Side-chain replacements in a nanobody against a thioredoxin family protein

The nanobody covers a surface made mostly of loops, with one helical stretch, on a thioredoxin family protein. Prolines and a tryptophan form a largely nonpolar patch, while the rest mixes aspartates, arginines and aliphatic side chains. All structures and binding outcomes here are computed, and none has been measured.

Target sequence: MTNPRPIPGWTPSTPEISGASIHDLAQRHPALAVHFWAPWNGHDPTMDRNIQPIRERFAGRVHFVSCNIDLAANDELARRCRIRNVPTLVVLVDGDPREPIVGCRGPDTLAAAIEVRLVSSESKRWRPFGTR

Starting nanobody: QVQLVESGGGLVQAGGSLRLSCAASGSTSSIFLMGWYRQAPGKQREVVATSSSDGGTYYADSVKGRFTISRDNDKNTVDLQMNNLKPEDTADYYCRALSTGGEAYLRSYWGQGTQVTVSS

The predicted pose of the binder on its target:
Amino acid sequence: MTNPRPIPGWTPSTPEISGASIHDLAQRHPALAVHFWAPWNGHDPTMDRNIQPIRERFAGRVHFVSCNIDLAANDELARRCRIRNVPTLVVLVDGDPREPIVGCRGPDTLAAAIEVRLVSSESKRWRPFGTR
Amino acid sequence: QVQLVESGGGLVQAGGSLRLSCAASGSTSSIFLMGWYRQAPGKQREVVATSSSDGGTYYADSVKGRFTISRDNDKNTVDLQMNNLKPEDTADYYCRALSTGGEAYLRSYWGQGTQVTVSS
């Protein structure tokens, strides 16, 4: 069972955004998790189901949204986030995209991957005793 | 970089047929998906049908059974056979190619569009 068939008419359960709104959204939400998806991709429904139990675990810390890569308005955001394929989840911290979480992952694995993205670049940016 | 050239649009009466064609040129070896999208006045662009390089196809629910996508990987062309056309199919139709390119991240290429008008 390698490639599930896509479900026509299906959309993610998290709010859909456009790349045009990402700047304003990032100002209101210090951490965003963006599920990049496409209607033709049969793995996106499973990714969405795996996101649902972790949304509550991250309530108040991470705002979860969806970005449809089939809309031309979203091409630039997908490029800035260095998307390779779908499904992909990208964590933005203060509007800065972290390394993509590629592929459909189970809830616990996904939650752990999100936690890593929340801290990794920020800790390296503050290196008072590091080399320059 | 990929260039896309579309053809085949026009005016047709409801119940009629049209065939759209799209040819890709340039750095085509990394294209993994080609498809047709449409945008009606005042609406967002939406997927109509896609064909992946591994042979998978996708159709929007509104066109299933009426439209057929076909792809020739050797010629890097994708065609959309549109049958039993309805006035709600009236839109600008765009060819799209998705590629990983040499940078290993997703690139989206769009054609200039071809108008399909279905009169009632």
């Amino acid at each position: 069972m390698t490639n599930p068939r896509p479900i026509p008419g299906w959309t993610p359960s998290t709010p859909e955004i456009s790349g045009a709104s990402i700047h304003d959204l990032a100002q209101r939400h210090p951490a965003l998790a963006v599920h990049f998806w496409a209607p033709w991709n049969g793995h996106d429904p499973t990714m969405d189901r795996n996101i649902q139990p972790i949304r509550e675990r991250f309530a108040g810390r991470v705002h979860f949204v969806s970005c449809n890569i089939d809309l031309a308005a979203n091409d630039e955001l997908a490029r800035r986030c260095r998307i390779r394929n779908v499904p992909t989840l990208v964590v933005l911290v203060d509007g800065d995209p972290r390394e993509p979480i590629v592929g459909c992952r189970g809830p616990d694995t996904l939650a752990a991957a999100i936690e890593v993205r929340l801290v990794s670049s920020e800790s390296k940016r503050w290196r008072p005793f590091g080399t320059r | 970089q990929v260039q896309l050239v579309e053809s085949g649009g026009g005016l047709v009466q409801a119940g009629g047929s049209l065939r759209l064609s799209c040819a890709a040129s340039g750095s085509t070896s990394s294209i993994f998906l080609m498809g047709w999208y449409r945008q009606a006045p005042g609406k967002q662009r939406e997927v109509v049908a896609t064909s992946s390089s591994d042979g998978g196809t996708y159709y929007a629910d509104s066109v299933k059974g009426r439209f057929t996508i076909s792809r020739d990987n050797d010629k890097n062309t994708v065609d959309l056979q549109m049958n039993n056309l309805k006035p709600e199919d009236t839109a600008d139709y765009y060819c799209r190619a998705l590629s990983t390119g040499g940078e290993a991240y997703l690139r989206s290429y769009w054609g200039q569009g071809t108008q399909v008008t279905v009169s009632s």

Numbering is sequential along each chain and follows no antibody scheme. The nanobody meets the target through all of its binding loops, CDR1, CDR2 and CDR3, and through its framework. Each step alters the current lead, the best design so far, and is compared with it. Replacements are always in the binder.

The first step is Arg96→Tyr/Arg107→Asn, both in CDR3. Arg96 forms salt bridges with target Asp70 and Asp75 and hydrogen-bonds to the backbone of target Ile69, while Arg107 lies near the like charge of target Arg79. The pair sharply lowers predicted affinity, and no reliable binding pose emerges. Losing the salt bridges plausibly outweighs any relief from repulsion, and the starting design remains the lead.

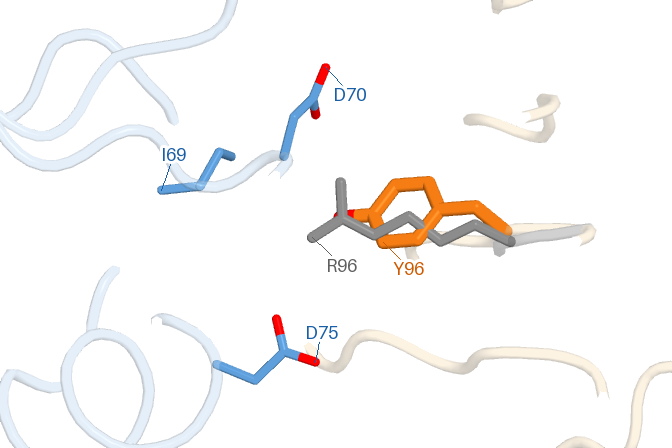
Arg96→Tyr, overlaid on the lead's pose, beside target Ile69, Asp70 and Asp75, with the old side chain gray, the new one orange and target residues blue. Dashes in these pictures mark polar contacts in a single prediction; the discussion ignores those that don't recur across predictions.

Next comes Tyr58→Leu/Leu98→Val. Tyr58 in CDR2 rests against target Pro6, Pro39 and Trp40, and Leu98 in CDR3 also touches that tryptophan. This binder should bind far less avidly than the current lead, and its placement is uncertain. Both new side chains are hydrophobic but smaller, so they may cover the patch poorly.

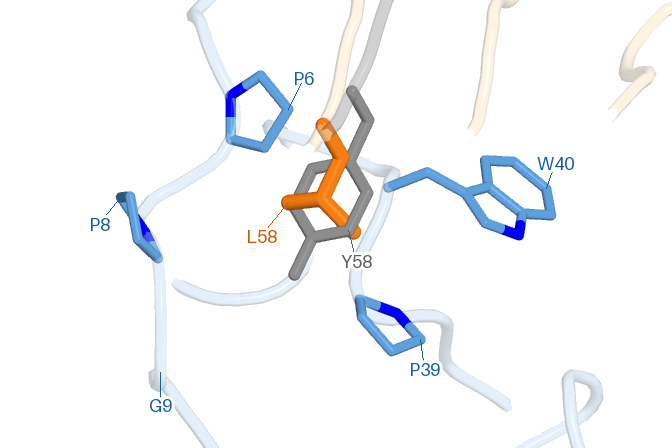
Tyr58→Leu with target Pro6, Pro8, Pro39 and Trp40.

Arg96→Ser/Arg107→Asn again replaces the arginine that pairs with the target's aspartates and the one near target Arg79. Per the model, affinity probably falls steeply, and the complex has no dependable geometry. Serine can form hydrogen bonds, but it is short and neutral and seems unable to stand in for arginine.

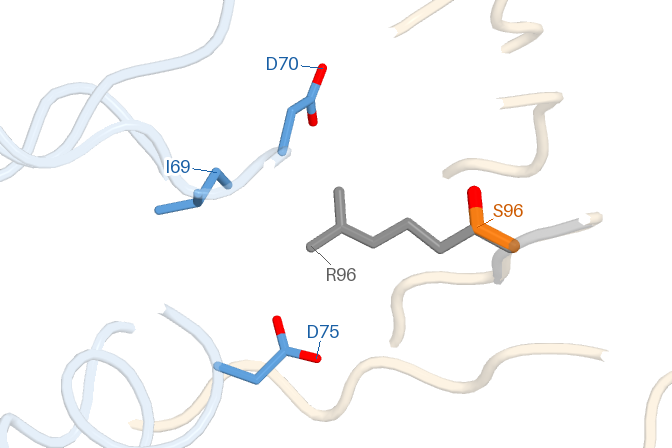
Arg96→Ser, overlaid on the lead's pose, with target Ile69, Asp70 and Asp75.

Leu33→Tyr/Arg96→Ile changes a CDR1 leucine lying against target Trp40 along with the salt-bridging arginine. On evaluation, this binder is predicted to bind much more weakly than the current lead, and its contacts cannot be assigned. Isoleucine offers the aspartates no polar partner, and tyrosine may crowd the tryptophan; either could be responsible.

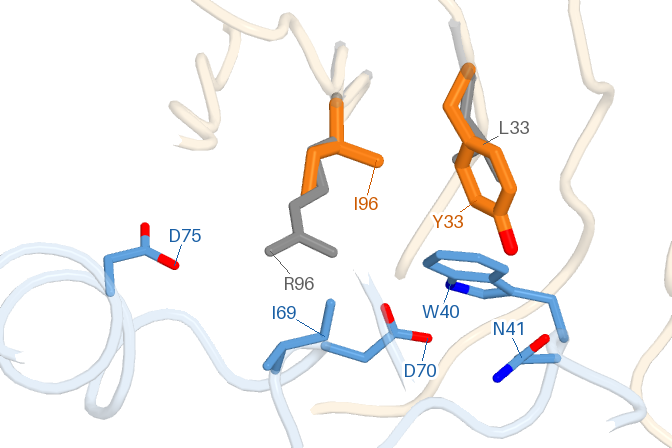
Leu33→Tyr/Arg96→Ile, overlaid on the lead's pose, with target Trp40, Asn41, Ile69, Asp70 and Asp75.

Ala104→Gly removes a methyl group from a CDR3 residue whose backbone hydrogen-bonds to target Arg84. The replacement raises predicted affinity, and this design becomes the current lead. The hydrogen bond persists, so the contacts do not explain the gain. Glycine permits backbone angles that alanine disfavors, which might let the loop settle more comfortably.

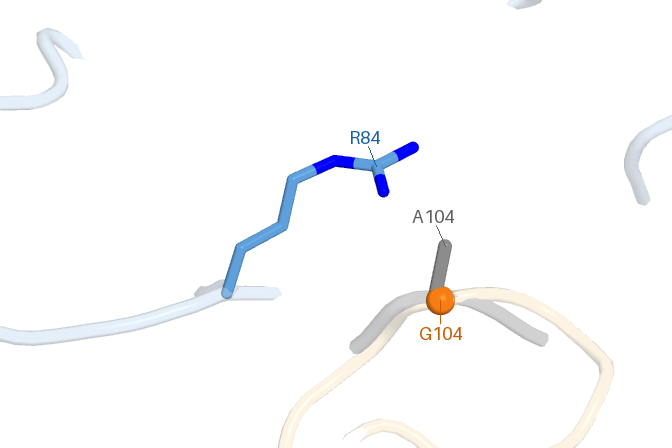
Ala104→Gly beside target Arg84.

Gly104→Tyr/Tyr105→Val alters that glycine, bonded through its backbone to target Arg84, and the adjacent CDR3 tyrosine, which lies against target Arg82 and Arg84. The resulting binder is expected to hold the target far less avidly than the current lead, and it finds no convincing pose. Aromatic rings pack well against arginine, so moving the ring along by one position may forfeit that packing while also restricting the loop.

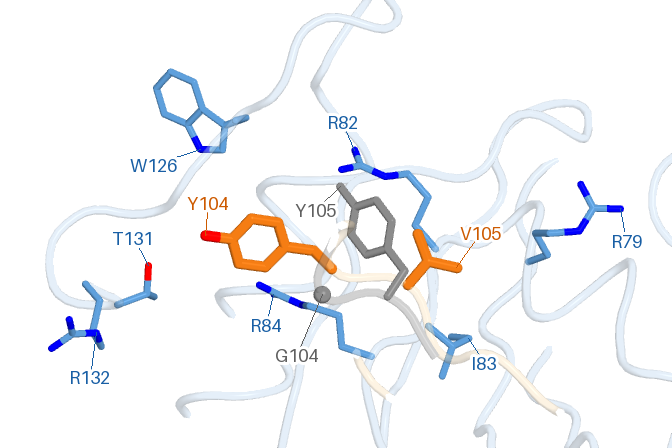
Gly104→Tyr/Tyr105→Val near target Arg79, Arg82, Ile83 and Arg84.

Leu33→Asn/Arg96→Gln puts amides in place of the leucine on target Trp40 and the arginine facing target Asp70 and Asp75. The model indicates a probable large drop in affinity, with no trustworthy arrangement of the chains. Glutamine can donate hydrogen bonds but carries no charge, and asparagine is a poor match for a nonpolar ring face. Both replacements are dropped.

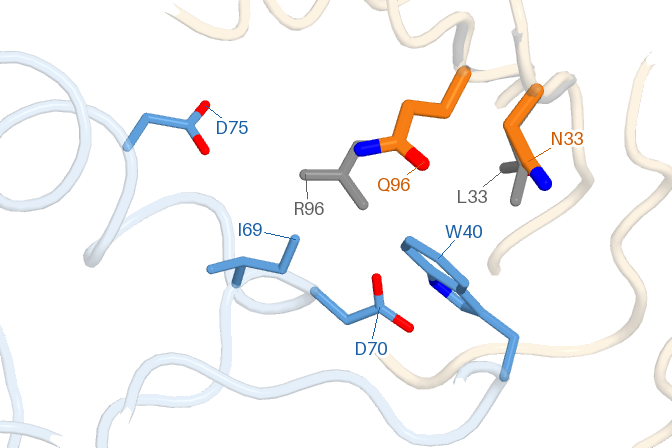
Leu33→Asn/Arg96→Gln, overlaid on the lead's pose, with target Trp40, Ile69, Asp70 and Asp75.

Tyr58→His/Tyr105→Ile exchanges the tyrosine on the target's proline and tryptophan patch and the one on target Arg82 and Arg84. Predicted binding is much weaker than for the current lead, and the pose is unresolved. Histidine is a smaller, more polar ring and isoleucine has no flat face, so packing could suffer at both sites.

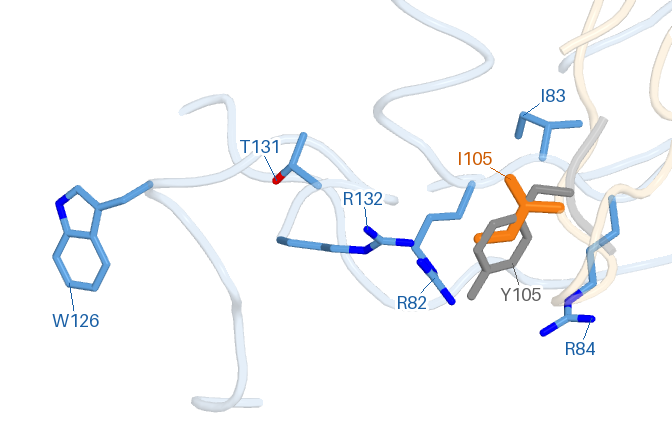
Tyr105→Ile near target Arg82, Ile83 and Arg84.

In Tyr58→Val/Gly104→Asp, the outgoing tyrosine touches target Pro6, Pro39 and Trp40, and the glycine's backbone bonds to target Arg84. The combination greatly reduces computed affinity and leaves the docking in doubt. An aspartate might in principle pair with that arginine, but any such benefit appears too small to offset the lost ring or the lost flexibility.

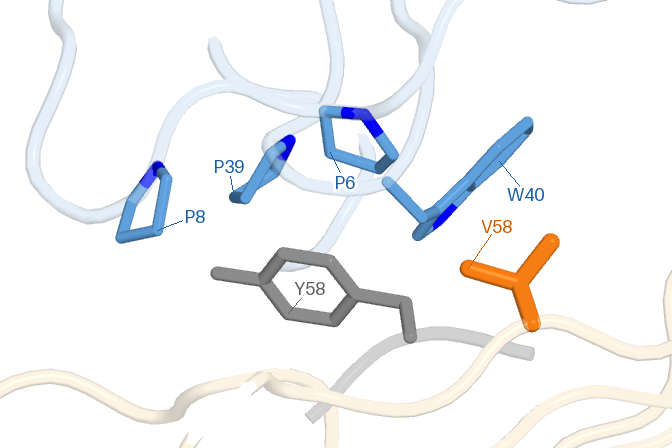
Tyr58→Val with target Pro6, Pro8, Pro39 and Trp40.

Leu106→Val shortens a CDR3 residue that packs against target Ile83 and Arg84 and shares a backbone-to-backbone hydrogen bond with the former. This binder should bind far less avidly than the current lead, and it cannot be placed with confidence. Because the replacement is made alone, the loss belongs to position 106. Valine has less reach and branches next to the backbone, which may disturb the close fit.

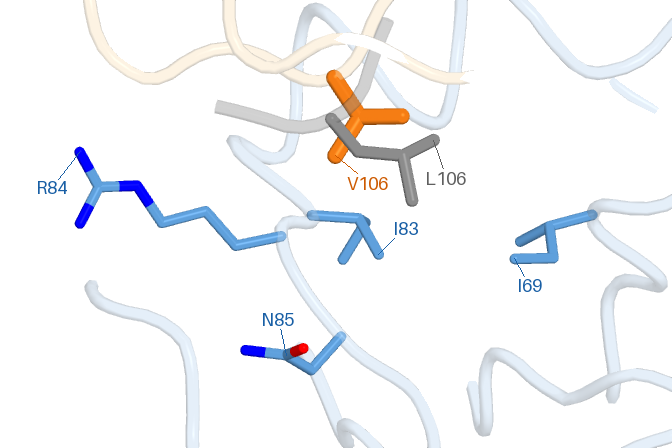
Leu106→Val with target Ile69, Ile83, Arg84 and Asn85.

Leu106→Met/Arg107→Trp changes the same leucine on target Ile83 and Arg84, together with the arginine near target Arg79. Per the model, the pair probably boosts affinity, and both replacements enter the current lead. Met106 keeps the leucine's packing and backbone bond and also reaches target Ile69. Trp107 packs against target Arg79, exchanging a likely repulsion for the favorable meeting of a ring and a cation. Either change could account for the gain.

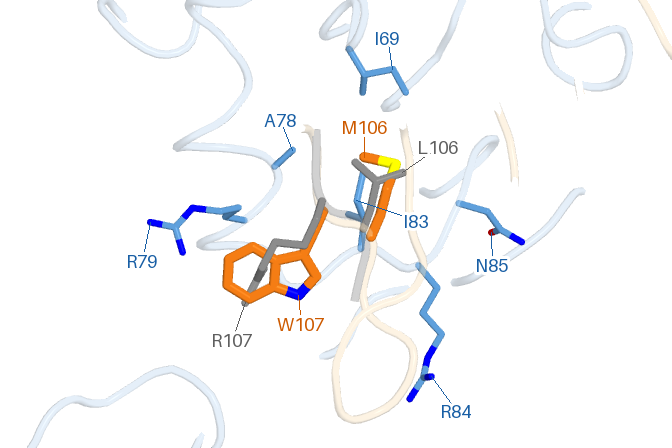
Leu106→Met/Arg107→Trp with target Ile69, Ala78, Arg79, Ile83 and Arg84.

Ser30→Gly/Ser52→Lys replaces serines in CDR1 and CDR2, neither of which has a lasting contact with the target. This binder is predicted to bind more strongly than the current lead and takes its place. Gly30 still makes no steady contact, whereas Lys52 now lies against target Trp40. Lysine's long chain and positive tip both suit an aromatic ring, making it the likelier contributor, although an indirect effect of the glycine cannot be excluded.

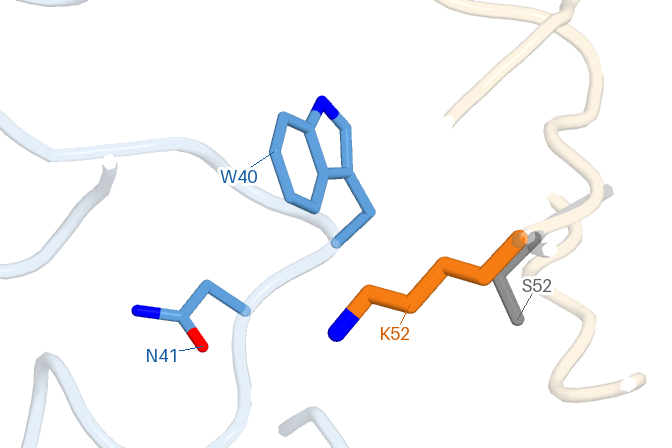
Ser52→Lys with target Trp40 and Asn41.

Leu98→Ile/Gly104→Gln alters a leucine on target Trp40 and the glycine, which in the current lead only grazes target Arg84. Together they cut predicted affinity severely, and no well-defined complex results. Isoleucine matches leucine in size but branches earlier, so it may fit the tryptophan less well. Alternatively, glutamine may deny the loop a shape that glycine allows.

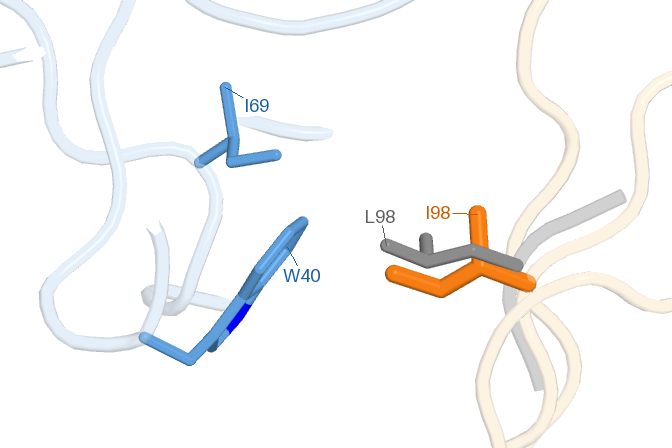
Leu98→Ile with target Trp40 and Ile69.

Met106→Ile/Trp107→Glu replaces the methionine on target Ile69, Ile83 and Arg84 and the tryptophan on target Arg79. The variant should bind much less avidly than the current lead. Ile106 keeps the backbone bond and the packing on target Ile83 and Arg84, and it touches target Asn85, but it loses target Ile69. Glu107 makes no persistent contact despite the opposite charge of target Arg79. Lost packing is the likely cost, and charge complementarity evidently does not guarantee a salt bridge.

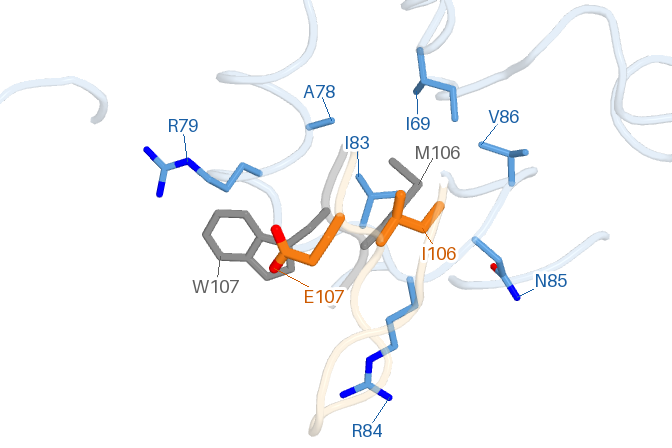
Met106→Ile/Trp107→Glu with target Ile69, Arg79, Ile83, Arg84 and Asn85.

Tyr58→Val/Gly104→Pro changes the tyrosine spanning target Pro6, Pro39 and Trp40 and the glycine at the edge of target Arg84. According to the model, affinity probably drops a long way, and the binder's orientation is unclear. Valine covers less surface than the ring and proline tightly constrains the backbone, so both are plausible causes.

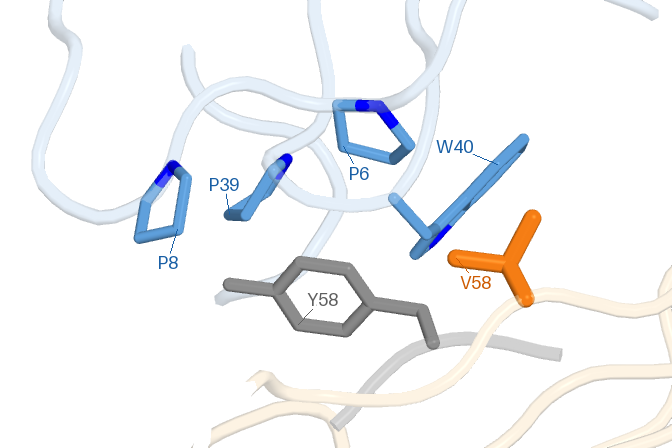
Tyr58→Val beside target Pro6, Pro8, Pro39 and Trp40.

Tyr58→Met/Met106→Tyr swaps residue types between the site on the target's proline and tryptophan patch and the site on target Ile69, Ile83 and Arg84. Computed binding is far weaker than for the current lead, with no credible pose. Methionine lacks a flat face for the prolines, and tyrosine may be too bulky at position 106. Neither is kept.

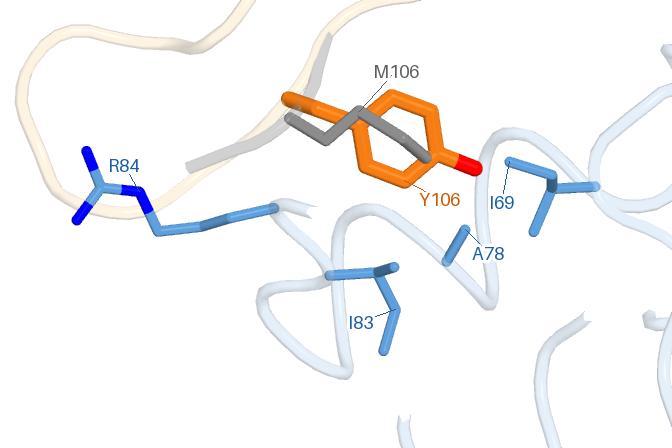
Met106→Tyr with target Ile69, Ala78, Ile83 and Arg84.

The best design overall carries Ser30→Gly/Ser52→Lys/Ala104→Gly/Leu106→Met/Arg107→Trp. It is predicted to bind far better than the starting nanobody, although its modelled interface is only moderately certain. In this complex, binder Glu103 rather than position 104 supplies the backbone hydrogen bond to target Arg84.

Final nanobody: QVQLVESGGGLVQAGGSLRLSCAASGSTSGIFLMGWYRQAPGKQREVVATSKSDGGTYYADSVKGRFTISRDNDKNTVDLQMNNLKPEDTADYYCRALSTGGEGYMWSYWGQGTQVTVSS

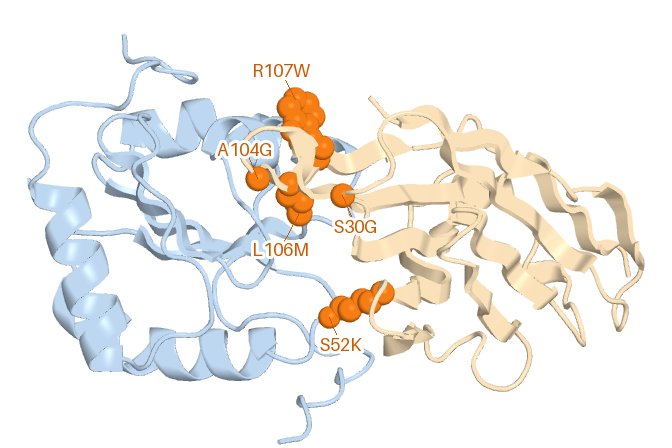
The whole final complex, with the target pale blue, the binder pale orange and the side chains that differ from the start as orange spheres.

Against this target, the predictions favor a binder that surrounds target Trp40 and the nearby prolines, using leucines at 33 and 98, tyrosine at 58 and probably lysine at 52. They favor arginine at 96 opposite target Asp70 and Asp75. Every variant lacking Arg96 or Tyr58 fares much worse, though each also carries another replacement. Binder framework residues Tyr37, Gln44, Val47, Asp61 and Trp110 complete the interface, with Thr50 of CDR2, but are untested.

Along the target's arginine-rich stretch, the predictions favor glycine at binder position 104, aromatic rings at 105 and 107, and methionine or leucine at 106, with its backbone bonded to target Ile83. They argue most directly against valine at 106. On the weaker evidence of paired replacements, they also disfavor isoleucine or tyrosine there, larger or rigid residues at 104, valine or isoleucine at 98 and 105, a neutral residue at 96, a smaller or nonaromatic one at 58, and a charged side chain in place of the ring at 107.